# Substitutions in a minibinder against RutC

The target is the putative aminoacrylate peracid reductase RutC.

Target sequence: MKRENILTGSPWEDKMGYCRAVRIGNIIEVSGTVAIVDGDKVKADDAFAQTINILERVEKVLEDLNVGMKDVIRTRIFTTNVDTFEDVARAHASFFKDIKPTTGFYGINQLVSPDYLVEIEFTAVLQ

Starting binder sequence: RIRLRRLERAANLKVKSRKIYPKDNMATFTLSNGTVVTLYSRSAIFFDADGNPEKAARYEDPLKDFDESFEELAKEIARAFLAQ

In silico complex, binder last:
């Protein structure tokens, strides 16, 4: 099976040794993804918009690999504030209502920046 | 009579301001009733002025080449959500 590494050119990819995504055969893993938080675009206090931004970005990564959101079998959702559950769930459902991957929702102490309320990991399997 | 007032607001919907971000595949339209619609490549976020939770809609096909012409789509999405 051939391994394909997807990189975005982030300096941390080299410093930490990680990829945006890895594909081996029919299995795709996408690194934990946060929103691009920007006051005019995606606000730090808006978990709904952050989740939508994450899903948008990851769908694009998967599409470039010829993979659809329909192929996602697992999401792991990490939040610094579990009170955002309903907002995050509503955003997640807008992409996954009919796909229904296995999903975990976890409260954690913090993410790498206080601007991030949500980080999501994805696993997809073709076929 | 809340429904009637929402329909009247939707019928008079005009774009008040717009921010187009072609490099980010994004556009934001602020409408005359205070509604904000943000368009991404695959989905839109609707925020109404009444404090209701944000809503999202997905498109069948991804959008690209974002420009001011997308204001008609933004109004269409706002009308659909306001009619609910």
């Amino acid at each position: 099976m051939k391994r394909e590494n997807i990189l975005t050119g982030s300096p941390w990819e080299d410093k930490m040794g990680y990829c945006r995504a890895v594909r081996i055969g029919n299995i795709i893993e996408v690194s934990g993804t946060v929103a691009i938080v920007d006051g005019d675009k995606v606000k730090a206090d808006d978990a709904f918009a952050q989740t939508i931004n994450i899903l948008e970005r990851v769908e694009k990564v998967l599409e470039d690999l010829n993979v659809g959101m329909k192929d996602v079998i697992r999401t792991r959702i990490f939040t610094t504030n579990v009170d955002t559950f309903e907002d995050v769930a509503r955003a997640h459902a807008s992409f996954f209502k009919d796909i229904k991957p296995t999903t975990g929702f976890y409260g954690i102490n913090q993410l790498v920046s206080p601007d991030y309320l949500v980080e999501i990991e994805f696993t997809a399997v073709l076929q | 009579r809340i429904r009637l007032r929402r329909l009247e607001r939707a019928a008079n919907l005009k774009v008040k301001s717009r921010k187009i971000y072609p490099k980010d595949n994004m556009a934001t339209f602020t409408l005359s009733n205070g509604t904000v619609v943000t368009l991404y490549s695959r989905s839109a976020i609707f925020f109404d002025a009444d404090g209701n939770p944000e809503k999202a809609a997905r498109y069948e096909d991804p959008l690209k080449d974002f420009d001011e012409s997308f204001e008609e789509l933004a109004k269409e999405i706002a009308r659909a959500f306001l009619a609910q």

All structures and binding effects described here are inferred by computation, not observed in experiments.

## Mutant 1

How does Met26Lys+Ser43Ala affect this binder compared with the starting design?

It is predicted to perform far worse. In the starting binder, Met26 rests against target Lys41, and Ser43 hydrogen-bonds to target Glu56 through both backbone and side chain. The mutant cannot be placed reliably on the target. Lysine may repel target Lys41, and alanine lacks serine's hydroxyl, but the two effects cannot be separated. Neither substitution is kept.

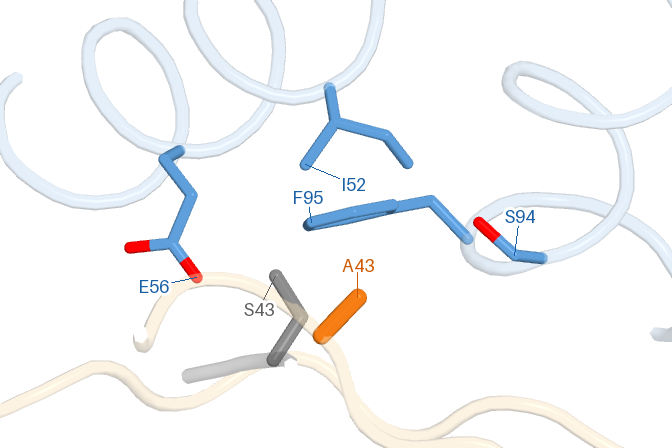
Ser43Ala overlaid on the earlier pose near target Ile52 and Glu56, with the old side chain gray, the new one orange and target residues blue. Here and below, any dashes link polar atoms that lie close in one sampled model; some don't hold up in repeat predictions, and the text doesn't count them.

## Mutant 2

Should I expect Ala56Gln+Arg58Val to leave binding intact, or change it?

Expect a large change for the worse. On the binder's fifth strand, Ala56 sits against target Phe48, while Arg58 forms a salt bridge with target Glu59 and leans on target Phe95. No dependable bound structure emerges for the mutant. Glutamine may crowd a tight space, and valine cannot form the salt bridge, so either could be responsible. The starting design stays.

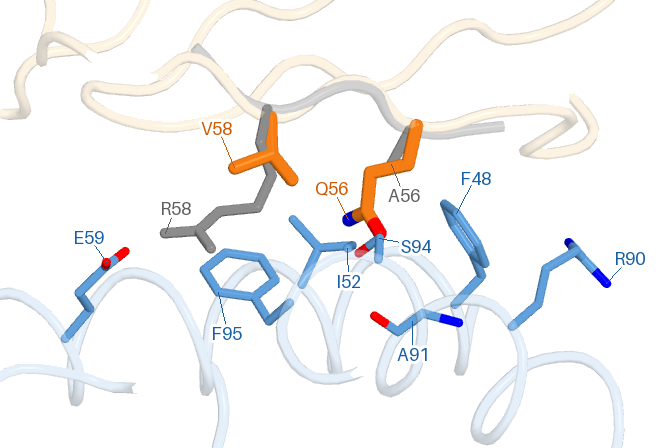
Ala56Gln+Arg58Val overlaid on the earlier pose, with target Phe48, Glu59 and Phe95.

## Mutant 3

Does Lys55Gly improve binding, or is it a liability?

It is predicted to be a severe liability here and is dropped. Binder Lys55, also on the fifth strand, only grazes target Phe48, yet the mutant has no clear way of docking. Glycine could loosen the strand, but that faint contact does not explain so large a loss.

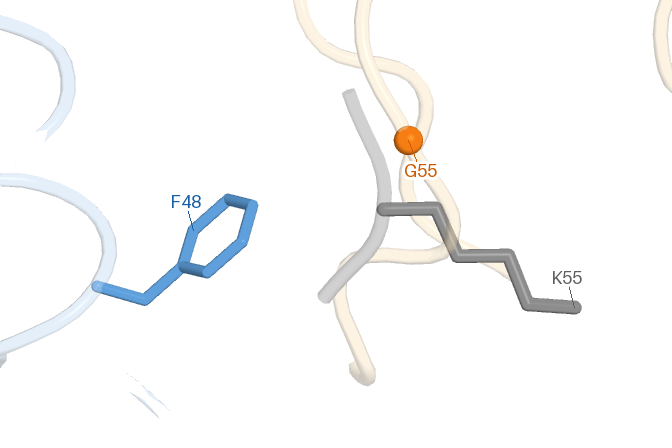
Lys55Gly beside target Phe48.

## Mutant 4

Is this a worse binder after Lys55Trp than the best design so far?

Yes, it is predicted to bind far worse. An aromatic ring might seem a good partner for target Phe48, which the lysine hardly reaches, but the modelled complex becomes uncertain. Tryptophan may be hard to accommodate at this edge of the interface. The starting design still leads.

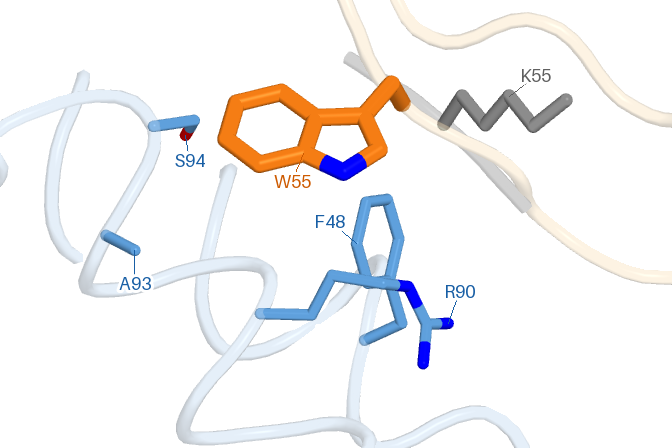
Lys55Trp overlaid on the earlier pose, with target Phe48, Arg90, Ala93 and Ser94.

## Mutant 5

Does Tyr40Leu leave binding intact?

No, it greatly impairs predicted binding and is not kept. Tyr40, in a binder loop, lies against Ile52 and Glu56 on a target helix. With leucine, no reliable placement is found. Leucine is hydrophobic but has neither a flat ring nor a hydroxyl, which suggests that a greasy side chain alone is not enough.

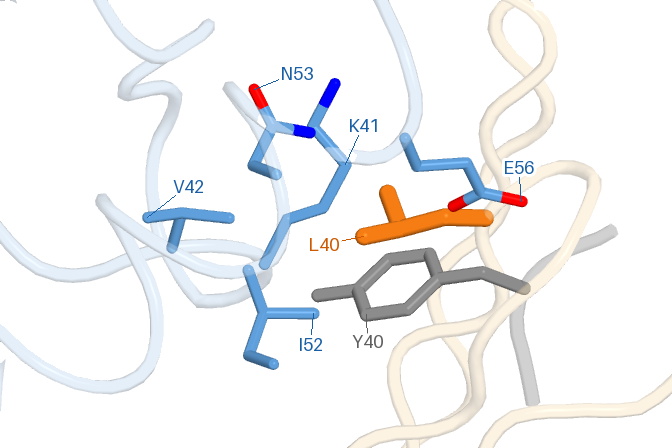
Tyr40Leu among target Lys41, Val42, Ile52 and Glu56.

## Mutant 6

True or false: Phe47Tyr would cost the binder some of its binding?

False; it gains predicted binding. Phe47, on the binder's fourth strand, has no lasting contact with the target, whereas tyrosine hydrogen-bonds to target Asp46. The added hydroxyl probably helps by giving that carboxylate a donor while preserving the ring.

Other contacts shift too. Binder Tyr40 leaves target Ile52 and Glu56 to rest on target Val42 and hydrogen-bond to the backbone of target Lys41. Binder Asp24 settles against that same lysine, and binder Glu54 no longer sits near the like charge of target Asp46. This mutant becomes the best design so far.

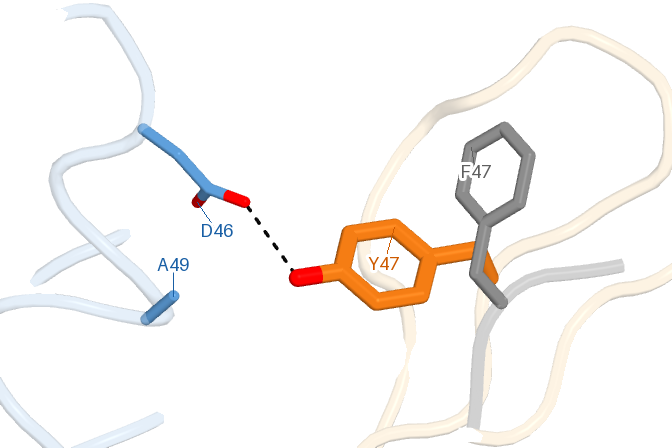
Phe47Tyr with target Asp46 and Ala49.

## Mutant 7

How does Ala56Tyr affect this binder compared with the best design so far?

It is expected to fall far short, so alanine stays. Binder Ala56 meets target Phe48 with only a methyl group, and the tyrosine mutant yields no trustworthy complex. The position probably has little spare room, which would also fit the result with glutamine in mutant 2.

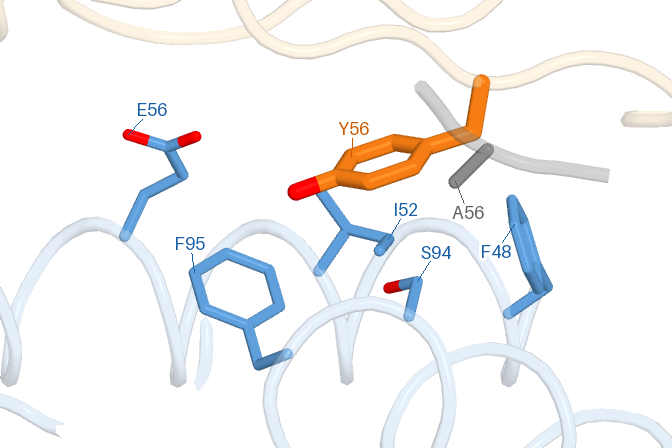
Ala56Tyr with target Phe48, Ile52 and Phe95.

## Mutant 8

Should I expect Glu8Asp+Asn52Lys to leave binding intact, or change it?

Expect a change for the better. Position 8, in the binder's first helix, makes no steady target contact with either side chain. Binder Asn52, in a loop, has none either, and its replacement lysine lies near target Arg90, a normally unfavorable pairing of positive charges. The contacts do not explain the gain, and neither substitution can be credited alone. Both are carried forward.

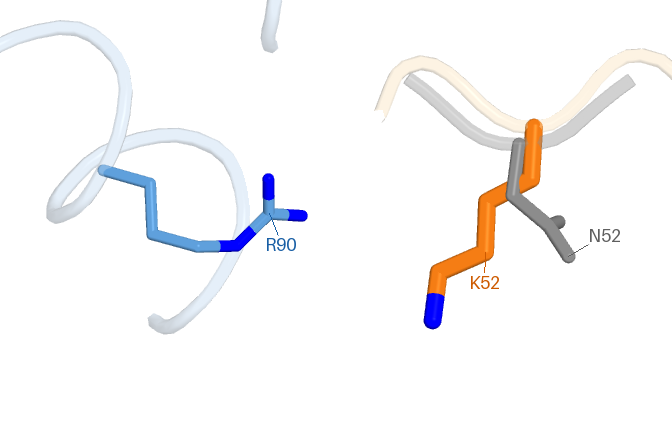
Asn52Lys near target Arg90.

## Mutant 9

Does Lys55Gly, made on the best design so far, improve binding, or is it a liability?

It improves predicted binding and is kept. The lysine brushes target Phe48, and the glycine only brushes target Phe48 and Arg90, so the contacts offer little explanation. The same substitution fares very badly in mutant 3, before the binder carries Phe47Tyr and Glu8Asp+Asn52Lys. Glycine's flexibility may be useful only once the rest of the binder is better anchored.

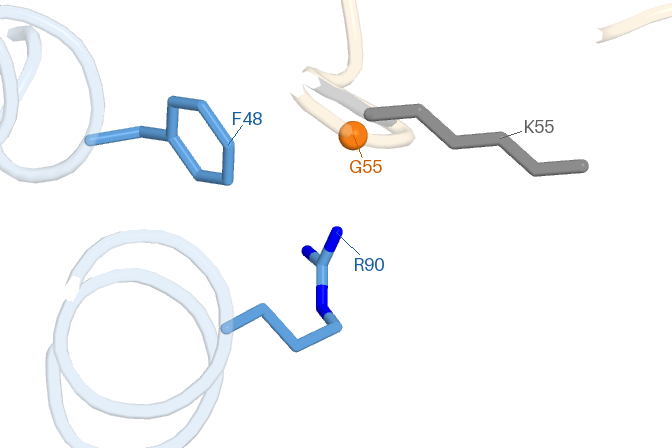
Lys55Gly with target Phe48 and Arg90.

## Mutant 10

Is this a worse binder after Arg58Phe than the best design so far?

Yes, its computed binding is far worse. Phenylalanine keeps the contact with target Phe95 and adds target Ile52 and Glu56, but gives up the salt bridge to target Glu59. Elsewhere, binder Lys19 and Asp24 lose their salt bridges to target Asp40 and Lys41, respectively, and binder Tyr40 loses its hydrogen bond. Extra packing apparently cannot replace these polar links, and the arginine stays.

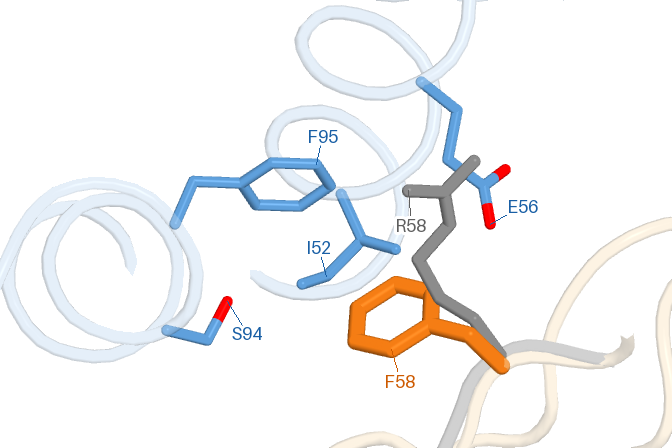
Arg58Phe, with the old binder overlaid on the new pose, near target Ile52, Glu56 and Phe95.

## Mutant 11

Does Arg42Asn leave binding intact?

No, predicted binding drops sharply, and the substitution is rejected. From a binder loop, Arg42 lies along target Glu56, Glu59 and Lys60, makes a backbone hydrogen bond to target Glu56, and forms salt bridges with target Glu59 and Glu63. Asparagine retains only the packing against target Glu56. It seems to lack the reach and charge that suit this acidic helix face.

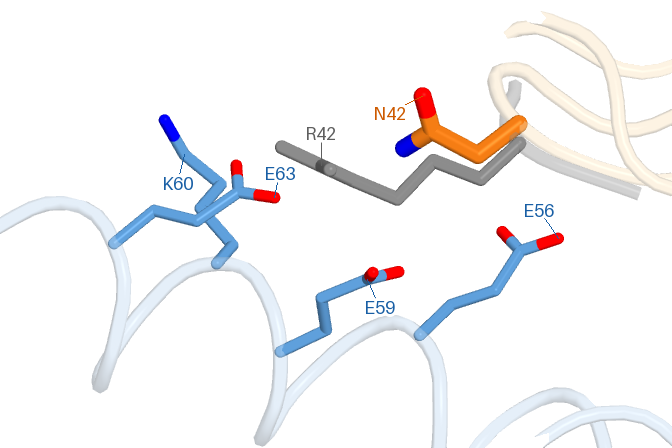
Arg42Asn with target Glu56, Glu59, Lys60 and Glu63.

## Mutant 12

True or false: Lys23Glu would cost the binder some of its binding?

False; predicted binding is about the same. Neither side chain makes a persistent target contact from this binder loop, which probably explains why reversing the charge matters so little. The best design so far keeps its lysine.

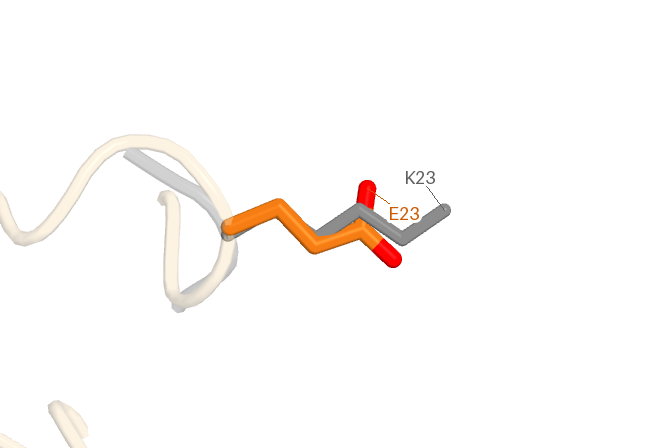
Lys23Glu, with no target residue near enough to be drawn.

## Mutant 13

How does Ser41Tyr affect this binder compared with the best design so far?

It is predicted to underperform and is set aside. Binder Ser41, a loop residue, only skims target Glu56. Tyrosine adds a glancing contact with target Lys60, while neighboring binder Arg42 loses its packing against that lysine. The ring may disturb a useful neighbor while contributing little itself.

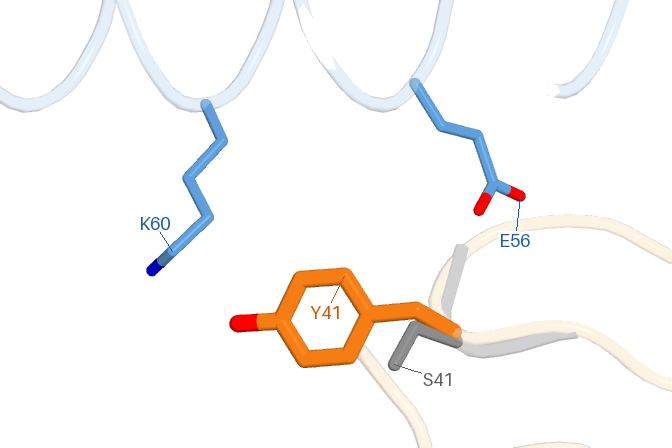
Ser41Tyr with target Glu56 and Lys60.

## Mutant 14

Should I expect Asp24Leu to leave binding intact, or change it?

Expect it to become much worse. Asp24, in a binder loop, touches target Lys41 and forms a salt bridge with it, despite lying near the like charge of target Asp38. Leucine still touches the lysine and gains a backbone hydrogen bond to it, but the salt bridge disappears, as does binder Tyr21's contact there. The charge pair seems worth the nearby repulsion, and aspartate stays.

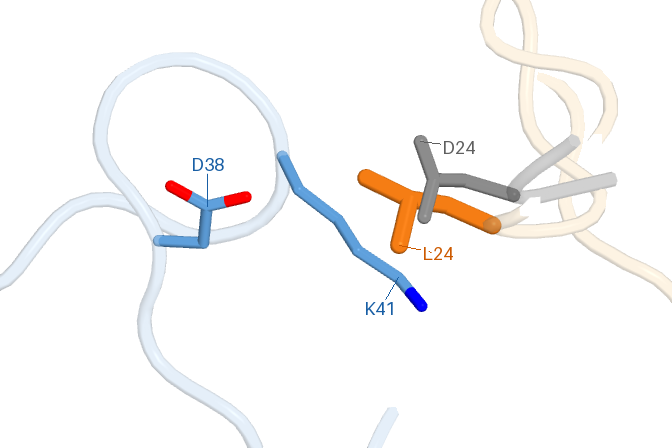
Asp24Leu with target Asp38 and Lys41.

## Mutant 15

Does Lys52Asp improve binding, or is it a liability?

Neither; it is predicted to be roughly neutral and is not adopted. In the best design so far, binder Lys52 has no steady target partner, and aspartate finds none. Binder Arg58 gains a contact with target Ser94 without evident benefit. A positive charge at binder position 52 therefore appears unnecessary.

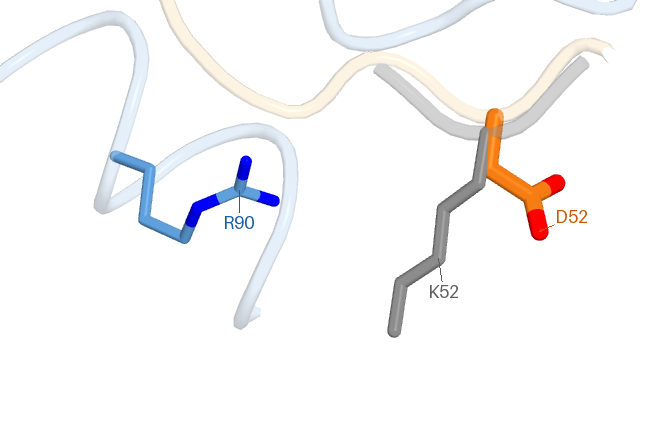
Lys52Asp near target Arg90.

## Mutant 16

Is this a worse binder after Tyr47His than the best design so far?

Yes, it is modelled to bind far worse. Histidine still hydrogen-bonds to target Asp46 but lacks the packing that tyrosine now makes there. Binder Arg42 also loses its salt bridge to target Glu59, although binder Tyr40 regains contact with target Glu56. Alongside mutant 6, this suggests that tyrosine's size and hydroxyl both matter, and it is retained.

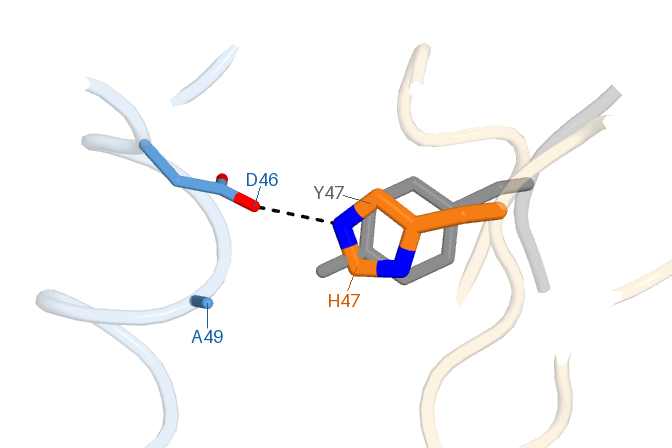
Tyr47His with target Asp46 and Ala49.

## Mutant 17

Does Glu54Asp leave binding intact?

Yes, predicted binding is essentially untouched. At this position on the binder's fifth strand, both residues make a backbone hydrogen bond to target Arg90, so side-chain length probably matters little. Glutamate remains in place.

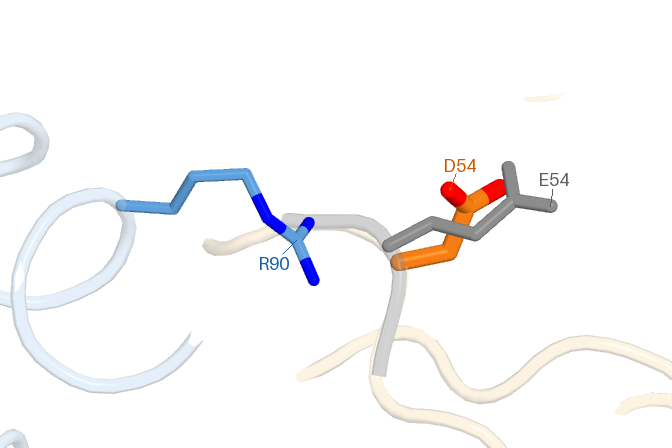
Glu54Asp beside target Arg90.

## Mutant 18

True or false: Arg42Ala would cost the binder some of its binding?

True, and the predicted loss is large. Alanine preserves the backbone hydrogen bond and packing with target Glu56, but loses the contacts with target Glu59, Lys60 and Glu63, including both salt bridges. As with asparagine, the likely cause is removal of the long, positive side chain. Arginine stays.

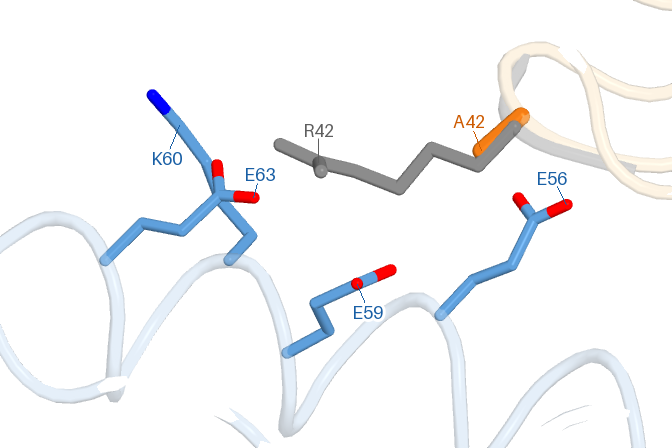
Arg42Ala with target Glu56, Glu59, Lys60 and Glu63.

## Mutant 19

How does Tyr21Asp affect this binder compared with the best design so far?

It is predicted to do worse and is not kept. Tyr21, on the binder's first strand, lies against target Lys41, and aspartate trades that packing for a salt bridge. The lysine already pairs with binder Asp24, so a second acid may offer less than a ring covering its hydrocarbon stem.

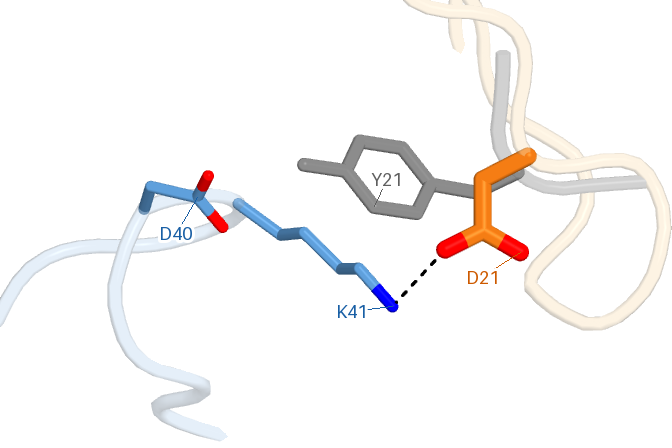
Tyr21Asp with target Asp40 and Lys41.

## The best design overall

Mutant 9, carrying Glu8Asp+Phe47Tyr+Asn52Lys+Lys55Gly, is the best design. It is predicted to bind far better than the start, and its interface is modelled with confidence.

Final sequence: RIRLRRLDRAANLKVKSRKIYPKDNMATFTLSNGTVVTLYSRSAIFYDADGKPEGAARYEDPLKDFDESFEELAKEIARAFLAQ

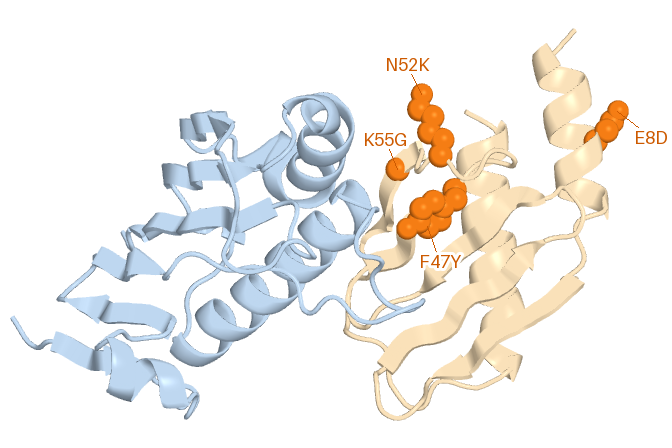
The whole final complex, with the target pale blue, the binder pale orange and side chains that differ from the start as orange spheres.

## What RutC wants from a binder

Along the target's acidic helix face, the predictions favor binder Arg42 and Arg58, which both pair with target Glu59, the former also reaching target Glu63. Binder Ser43 supplies hydrogen bonds to target Glu56. At target Phe48, binder Ile45, Pro53 and a small Ala56 provide nonpolar packing.

At the target's loops, the predictions favor binder Tyr47 against target Asp46, and binder Tyr40 against target Lys41 and Val42. Binder Tyr21, Met26 and Asp24 surround target Lys41 with packing and one negative charge, while binder Lys19 pairs with target Asp40.

Binder positions 23 and 52 appear to tolerate charge reversal, and 54 a shorter acid. The predictions argue against bulky rings at binder positions 41 and 56, tryptophan at 55 in the starting design, and trading salt bridges for hydrophobic contact. They favor glycine at 55 only in the design that already carries the other three retained substitutions.